Nanobody substitutions at an interface with 2-aminomuconate deaminase

The target is 2-aminomuconate deaminase.

Target sequence: MTSSNLQRELINPAGSEILYDNYHFSQGVKVGSSIWVSGQVGLNNNFQPADGIVAQTRIAFQSIESILKEAGATMADIVELTSFHIDLHGEIEAFSAVKDEYVARNYPAWTAVGVTQLAVPGLLVEIRAVAVLGSGKE

Starting nanobody, numbered sequentially along the chain: EVQLVESGGGLVQPGRSLTLSCAASGFLSEMLVVGWYRQAPGKQRELVAAISKGRAIYADSVKGRFTISRDNAKNSIYLQMNSLRPEDTALYYCAAMEVDDFYITPYWGQGTQVTVSS

Folding the sequences together gives this model.
Amino acid sequence: MTSSNLQRELINPAGSEILYDNYHFSQGVKVGSSIWVSGQVGLNNNFQPADGIVAQTRIAFQSIESILKEAGATMADIVELTSFHIDLHGEIEAFSAVKDEYVARNYPAWTAVGVTQLAVPGLLVEIRAVAVLGSGKE
Amino acid sequence: EVQLVESGGGLVQPGRSLTLSCAASGFLSEMLVVGWYRQAPGKQRELVAAISKGRAIYADSVKGRFTISRDNAKNSIYLQMNSLRPEDTALYYCAAMEVDDFYITPYWGQGTQVTVSS
């Protein structure tokens, strides 16, 4: 890695520009091989929380996958997950079952914590990821 | 509250053009994001085009063929669709998004059908 490779690349898949333009953050930021994925939540195509933890978790992981793909990476390149839960103890089993569908092997670091609020009422979970391009290759 | 009424859909041959119009009731402020989404049978509703703070945003599949515009005096939003293809067949929704500190509040029209076939 050279100093010229440390320029920040902003990752904002088509349709996500509303968040960049209005809330002033990127969906992902890439510096060299490192990719920071902003916390993803389970809003459906009507910008409303999807019904239930399974649907919300699936949407959040699909969003992470889309952002990583735009950055040239895959879900296997995730080295760290952080998940924020409104009802951690009540929903962790269902959350983990969906997580296993998207993060099936070579498991990343993971922190799961309970929180009192997420940005939109009705959100149950938010997932942040850090990936390193190519780190998931075996 | 904003109410949206689409018009201009119909049956059209491939390669032809169509203009969709969306009349809004209520005030469309500069803080609203306005746009067009579409839903084909068996698919999820997807972004087609939007205007956010004066910047036009297009899905990759329609860039160079579709043009979104906004006429604040007529409280209207337009989608010019050129070089239509069969894969553009969908129910097209006008949308306005009220953007607050942490909330996006969507307002949707009922949709207008666009069918592109020989």

All structures and binding effects described here are computed predictions, not experimental measurements.

The first candidate, Asp101Phe in the binder's CDR3 loop, scores below the starting sequence. Asp101 only grazes target Tyr23, and the variant cannot be placed reliably on the target, so contacts do not explain the decline.

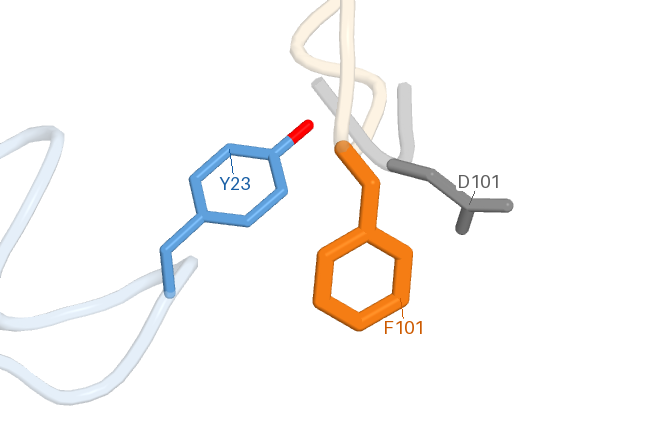
Asp101Phe beside target Tyr23, with the old side chain in gray, the new one in orange and the target in blue. In every panel, a dashed line is a polar contact in that particular model; only those that persist from model to model count as bonds in the text.

Combining Asp100Arg and Tyr103Ser in CDR3 is predicted to be harmful. Both original residues make backbone hydrogen bonds with target Tyr23, and Tyr103 also lies against target Val120 and Pro121. The variant's binding mode is uncertain. Losing the aromatic ring may cost nonpolar contact, but the charge reversal could also contribute.

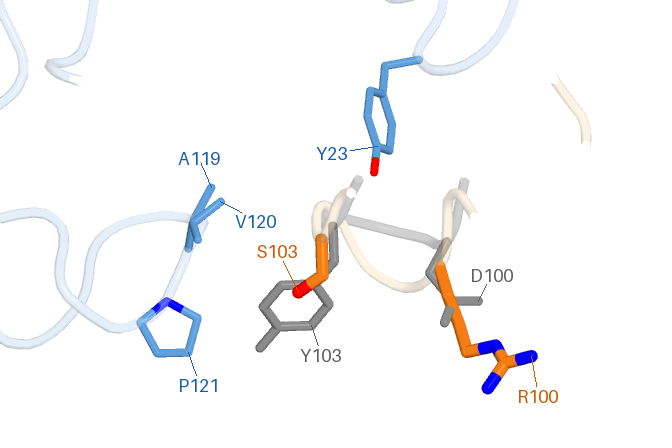
Asp100Arg and Tyr103Ser with target Tyr23, Ala119, Val120 and Pro121.

With Ser52Gln in CDR2 and Asp100Val in CDR3, predicted affinity decreases sharply. The small Ser52 hydrogen-bonds to Asp21 and Asn22 on a target helix, and glutamine may be too long to do the same. No dependable structure emerges, and any effect of valine on the backbone bond to target Tyr23 cannot be separated out.

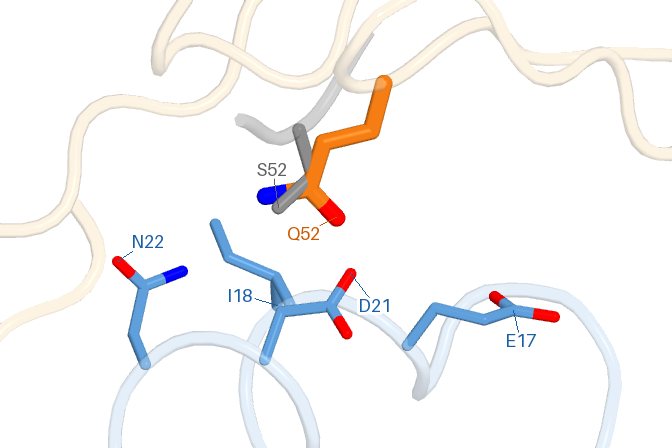
Ser52Gln with target Glu17, Ile18, Asp21 and Asn22.

Leu32Asn in CDR1 is predicted to be helpful, and this candidate becomes the parent sequence, the one on which further substitutions are made. Leucine has no consistent contact with the target, whereas asparagine lightly touches target Asn22. An amide plausibly suits this polar neighbor better, although so faint a contact is only a partial explanation.

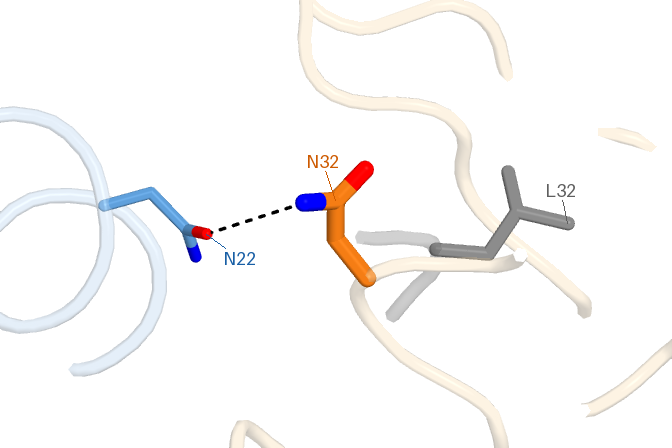
Leu32Asn beside target Asn22.

Asp101Phe, now on the Asn32 background, scores below the parent sequence. Binder position 101 goes from a glancing contact to a backbone hydrogen bond with target Tyr23, while binder Asp100 loses its own. One bond seems simply to replace another, with no packing gained by the ring.

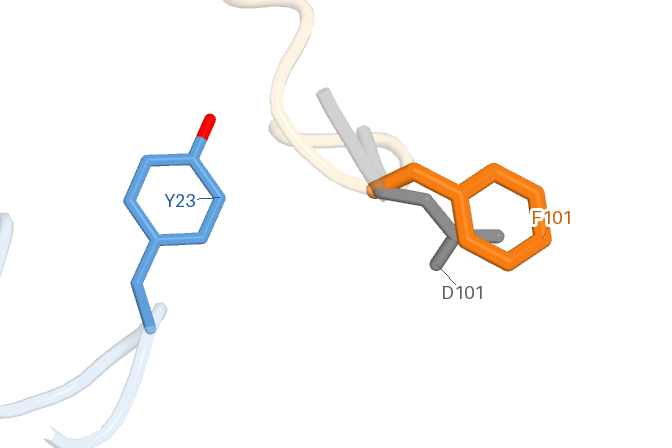
Asp101Phe beside target Tyr23.

Phe102Pro in CDR3 is predicted to be very harmful. Phe102 rests against target Ala119, and the proline variant has no well-defined placement. Proline removes both the aromatic ring and the backbone NH and restricts the chain's geometry, which the loop may not tolerate in this sequence context.

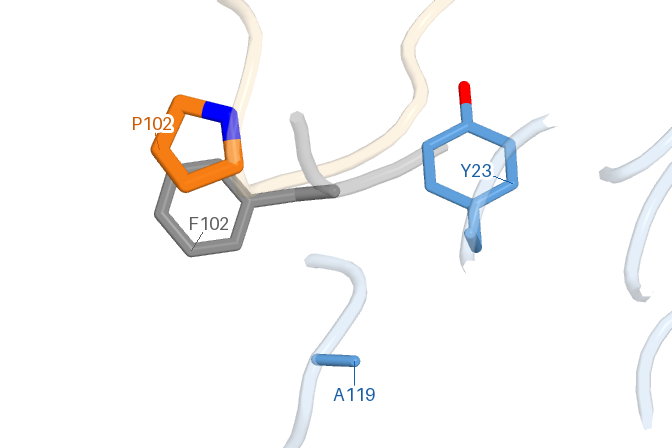
Phe102Pro with target Tyr23 and Ala119.

Predicted affinity decreases when Asn32Thr is paired with Ser52Glu. Threonine keeps the faint contact with target Asn22. Glutamate hydrogen-bonds to that same residue, but replaces serine's bond to target Asp21 with a close approach of two negative charges. Binder Lys53 loses its contacts with target Asp21, and binder Arg55 its packing against target Glu17. Gains at target Ile18 and Asn46 apparently do not compensate.

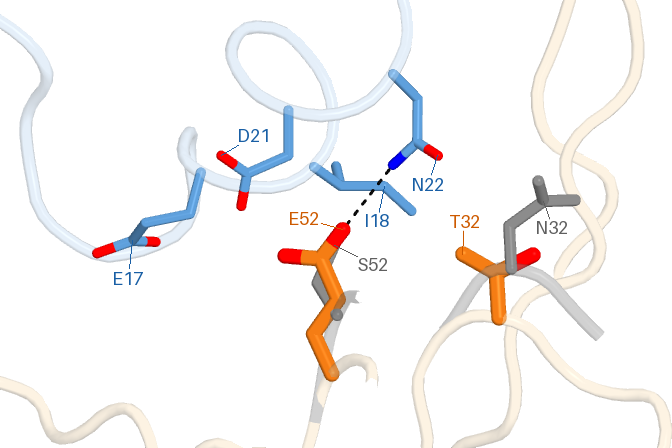
Asn32Thr and Ser52Glu with target Glu17, Ile18, Asp21 and Asn22.

Ser52Glu alone also scores below the parent sequence. The hydrogen bond to target Asp21 again gives way to neighboring carboxylates, and binder Arg55 again leaves target Glu17, although CDR3 gains contacts with target Ile18 and Tyr23. Glutamate is therefore unfavorable even without Thr32, probably through charge repulsion and added bulk.

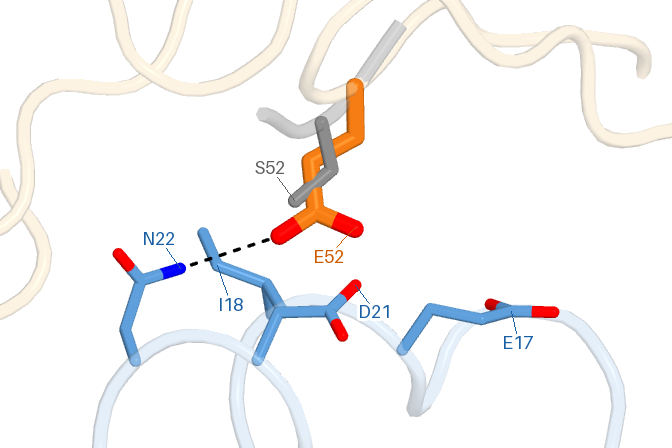
Ser52Glu with target Glu17, Ile18, Asp21 and Asn22.

Val99Phe in CDR3 produces a large increase in predicted affinity and joins Asn32 in the parent sequence. Valine contacts target Asn22 and Tyr23, while phenylalanine keeps both and extends to target Ile18. Binder Ser52 also settles against target Asp21. Broader nonpolar coverage of the helix appears to outweigh two lost hydrogen bonds involving backbone atoms, from binder Lys53 to target Asp21 and from binder Asp100 to target Tyr23.

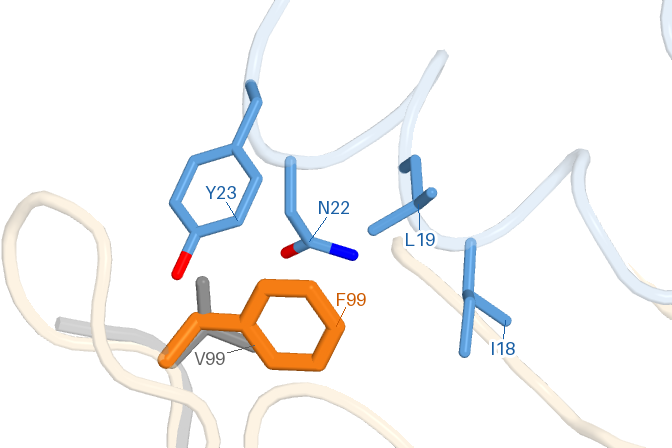
Val99Phe with target Ile18, Leu19, Asn22 and Tyr23.

Asp101Phe and Phe102Pro together score above the new parent sequence, and both are carried forward. Phe101 retains the backbone hydrogen bond to target Tyr23 and adds packing against it. Pro102 gives up a backbone bond to that tyrosine but contacts target Val120 as well as Ala119, and binder Asp100 recovers its bond to target Tyr23. Each substitution is unfavorable alone on earlier backgrounds, so proline may shape the loop in a way that lets the neighboring ring pack. Because Phe99 is now present too, its influence cannot be distinguished from cooperation within the pair.

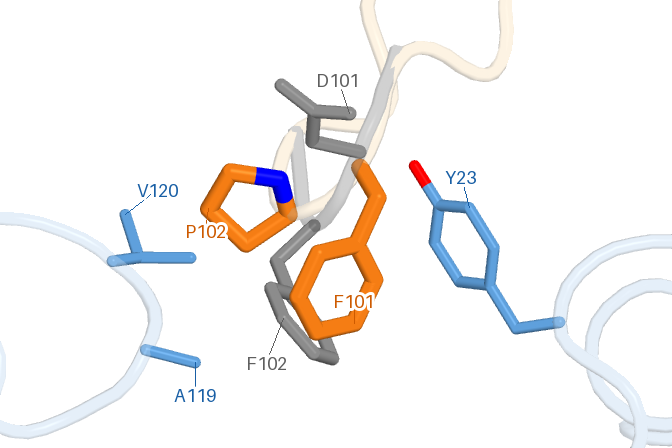
Asp101Phe and Phe102Pro with target Tyr23, Ala119 and Val120.

Ile104Trp in CDR3 scores far below the parent sequence. Isoleucine sits against target Tyr23 and Phe47, whereas tryptophan contacts target Ile18 and Phe47, and the nanobody shifts position. Binder Ser52 moves from target Asp21 to Ala14, Gly15 and Glu17, and CDR1 loses contacts with target Ile18 and Asn22. The indole is probably too large for the space that isoleucine fills.

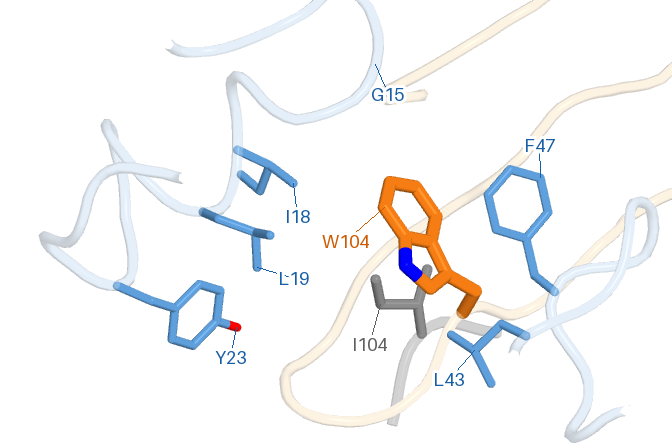
Ile104Trp with target Gly15, Ile18, Leu19, Tyr23, Leu43 and Phe47.

At the same position, Ile104Phe is predicted to be very harmful. The ring touches target Phe47 but not Tyr23. Binder framework residues Tyr37 and Trp108 gain contact with target Phe47, yet binder Pro102 and Tyr103 come away from target Val120, and binder Pro106 from target Asn46. Even this smaller aromatic group seems to unseat CDR3.

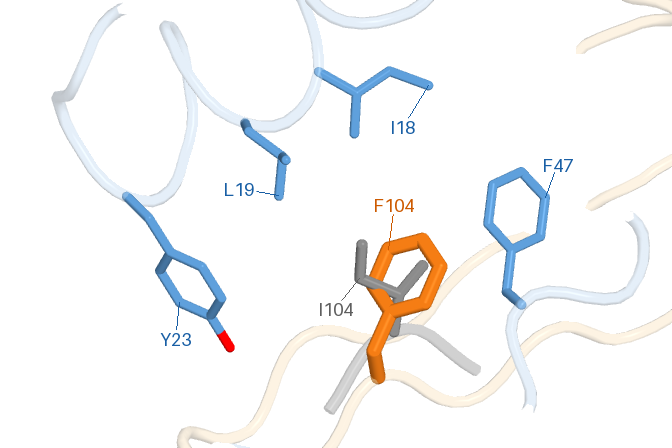
Ile104Phe with target Ile18, Leu19, Tyr23 and Phe47.

Phe101Leu with Pro102His decreases predicted affinity. Leucine keeps neither the packing nor the backbone bond that Phe101 has with target Tyr23, and histidine only brushes target Ala119 and Val120, where proline fits closely. Both positions lose contact, so the decline cannot be assigned to either alone.

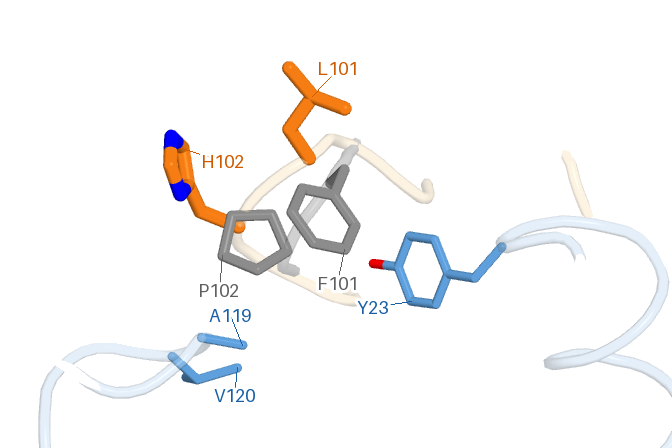
Phe101Leu and Pro102His with target Tyr23, Ala119 and Val120.

The candidate carrying Arg55Ile in CDR2 and Ile104Gly in CDR3 scores far below the parent sequence. Arg55 lies along target Glu17 and forms a salt bridge with target Asp21, which isoleucine cannot make. Glycine leaves no side chain to meet target Tyr23 and Phe47. Either loss could matter, and the modelled complex is too uncertain to tell them apart.

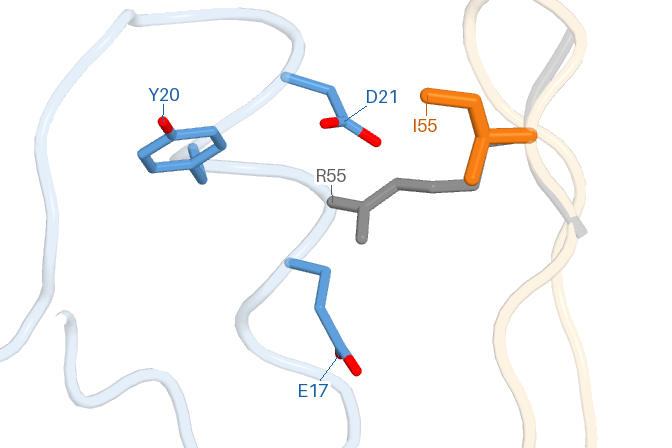
Arg55Ile, overlaid on the parent sequence's pose, with target Glu17, Tyr20 and Asp21.

Val33Ala in CDR1 is predicted to be harmful. Both side chains touch target Ile18, so the contact pattern offers no clear cause. Valine's additional carbons may bury that hydrophobic residue more fully.

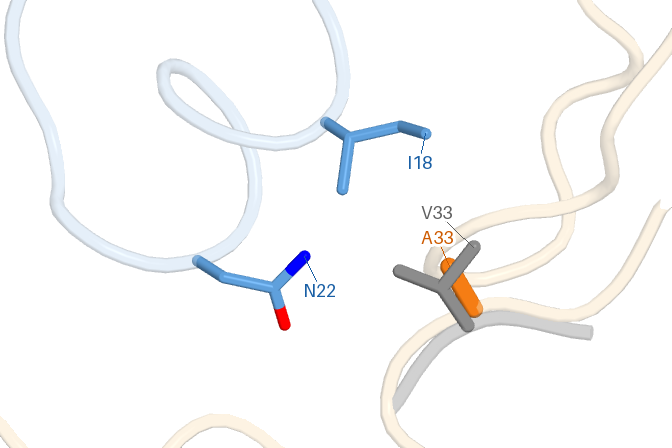
Val33Ala with target Ile18 and Asn22.

With Met31Phe in CDR1 and Tyr103Arg in CDR3, predicted affinity decreases. Neither residue at binder position 31 engages the target consistently. Arginine preserves the backbone bond to target Tyr23 but loses tyrosine's contacts with target Val120 and Pro121, and binder Pro102 also leaves that valine. Although binder Arg45 gains hydrogen bonds to target Asn45 and Asn46, the lost packing probably counts for more. Tyr103Arg is not tested alone.

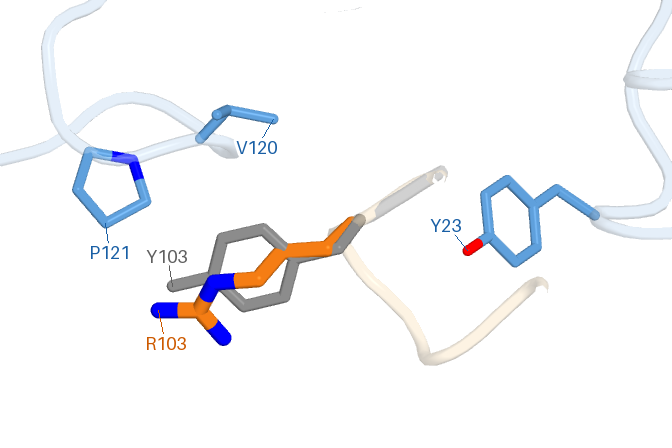
Tyr103Arg with target Tyr23, Val120 and Pro121.

Ser52Asp together with Phe99Gly causes a steep decrease in predicted affinity. Aspartate would put a negative charge where serine bonds to target Asp21 and Asn22. Glycine removes a ring that, in this parent sequence, spans target Ile18, Leu19, Asn22 and Tyr23. Both are plausible causes, but there is no trustworthy structure to check them against.

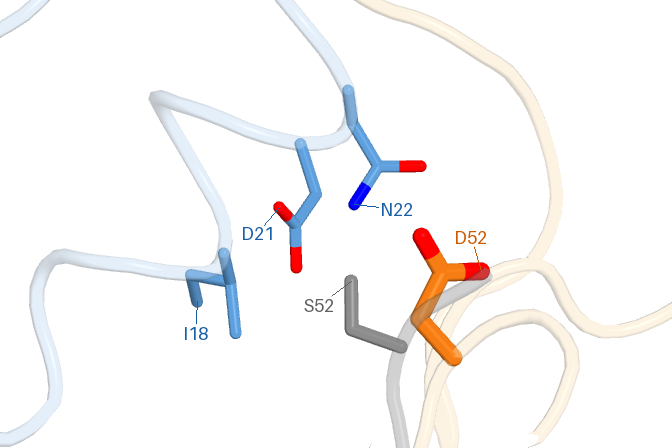
Ser52Asp, overlaid on the parent sequence's pose, with target Ile18, Asp21 and Asn22.

The best candidate overall carries Leu32Asn, Val99Phe, Asp101Phe and Phe102Pro. It scores far above the starting nanobody, and its interface is predicted with confidence.

Final sequence: EVQLVESGGGLVQPGRSLTLSCAASGFLSEMNVVGWYRQAPGKQRELVAAISKGRAIYADSVKGRFTISRDNAKNSIYLQMNSLRPEDTALYYCAAMEFDFPYITPYWGQGTQVTVSS

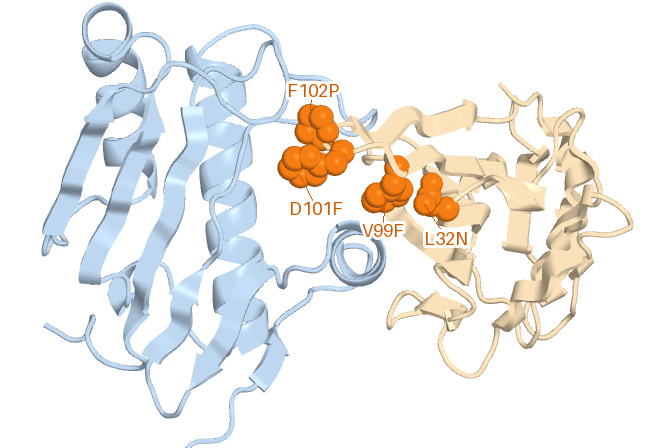
The final complex, with the target in pale blue, the binder in pale orange and the side chains that differ from the start as orange spheres.

The predictions favor a binder whose CDR3 covers the target helix from Ile18 to Tyr23 and the nonpolar loop residues beside it. Phenylalanine at binder position 99 spans the helix, and isoleucine at 104 links target Tyr23 and Phe47. Tyrosine at 103 covers target Val120 and Pro121. With Phe99 present, the binder pair Phe101 and Pro102 adds packing on target Tyr23 and Val120, while binder positions 100, 101 and 103 make backbone hydrogen bonds with that tyrosine.

Along the polar side of the helix, the predictions favor a small, neutral serine at binder position 52 and a positive arginine at 55, both facing target Asp21. In CDR1, they favor asparagine at 32, which hydrogen-bonds to target Asn22 in the final model, and valine at 33 against target Ile18. They disfavor an acidic or long side chain at 52, an aromatic ring at 104, alanine at 33, and Phe101 or Pro102 introduced singly on a Val99 background. Removing the large side chains at 55, 99, 103 or 104 also appears costly, although that evidence comes only from paired substitutions.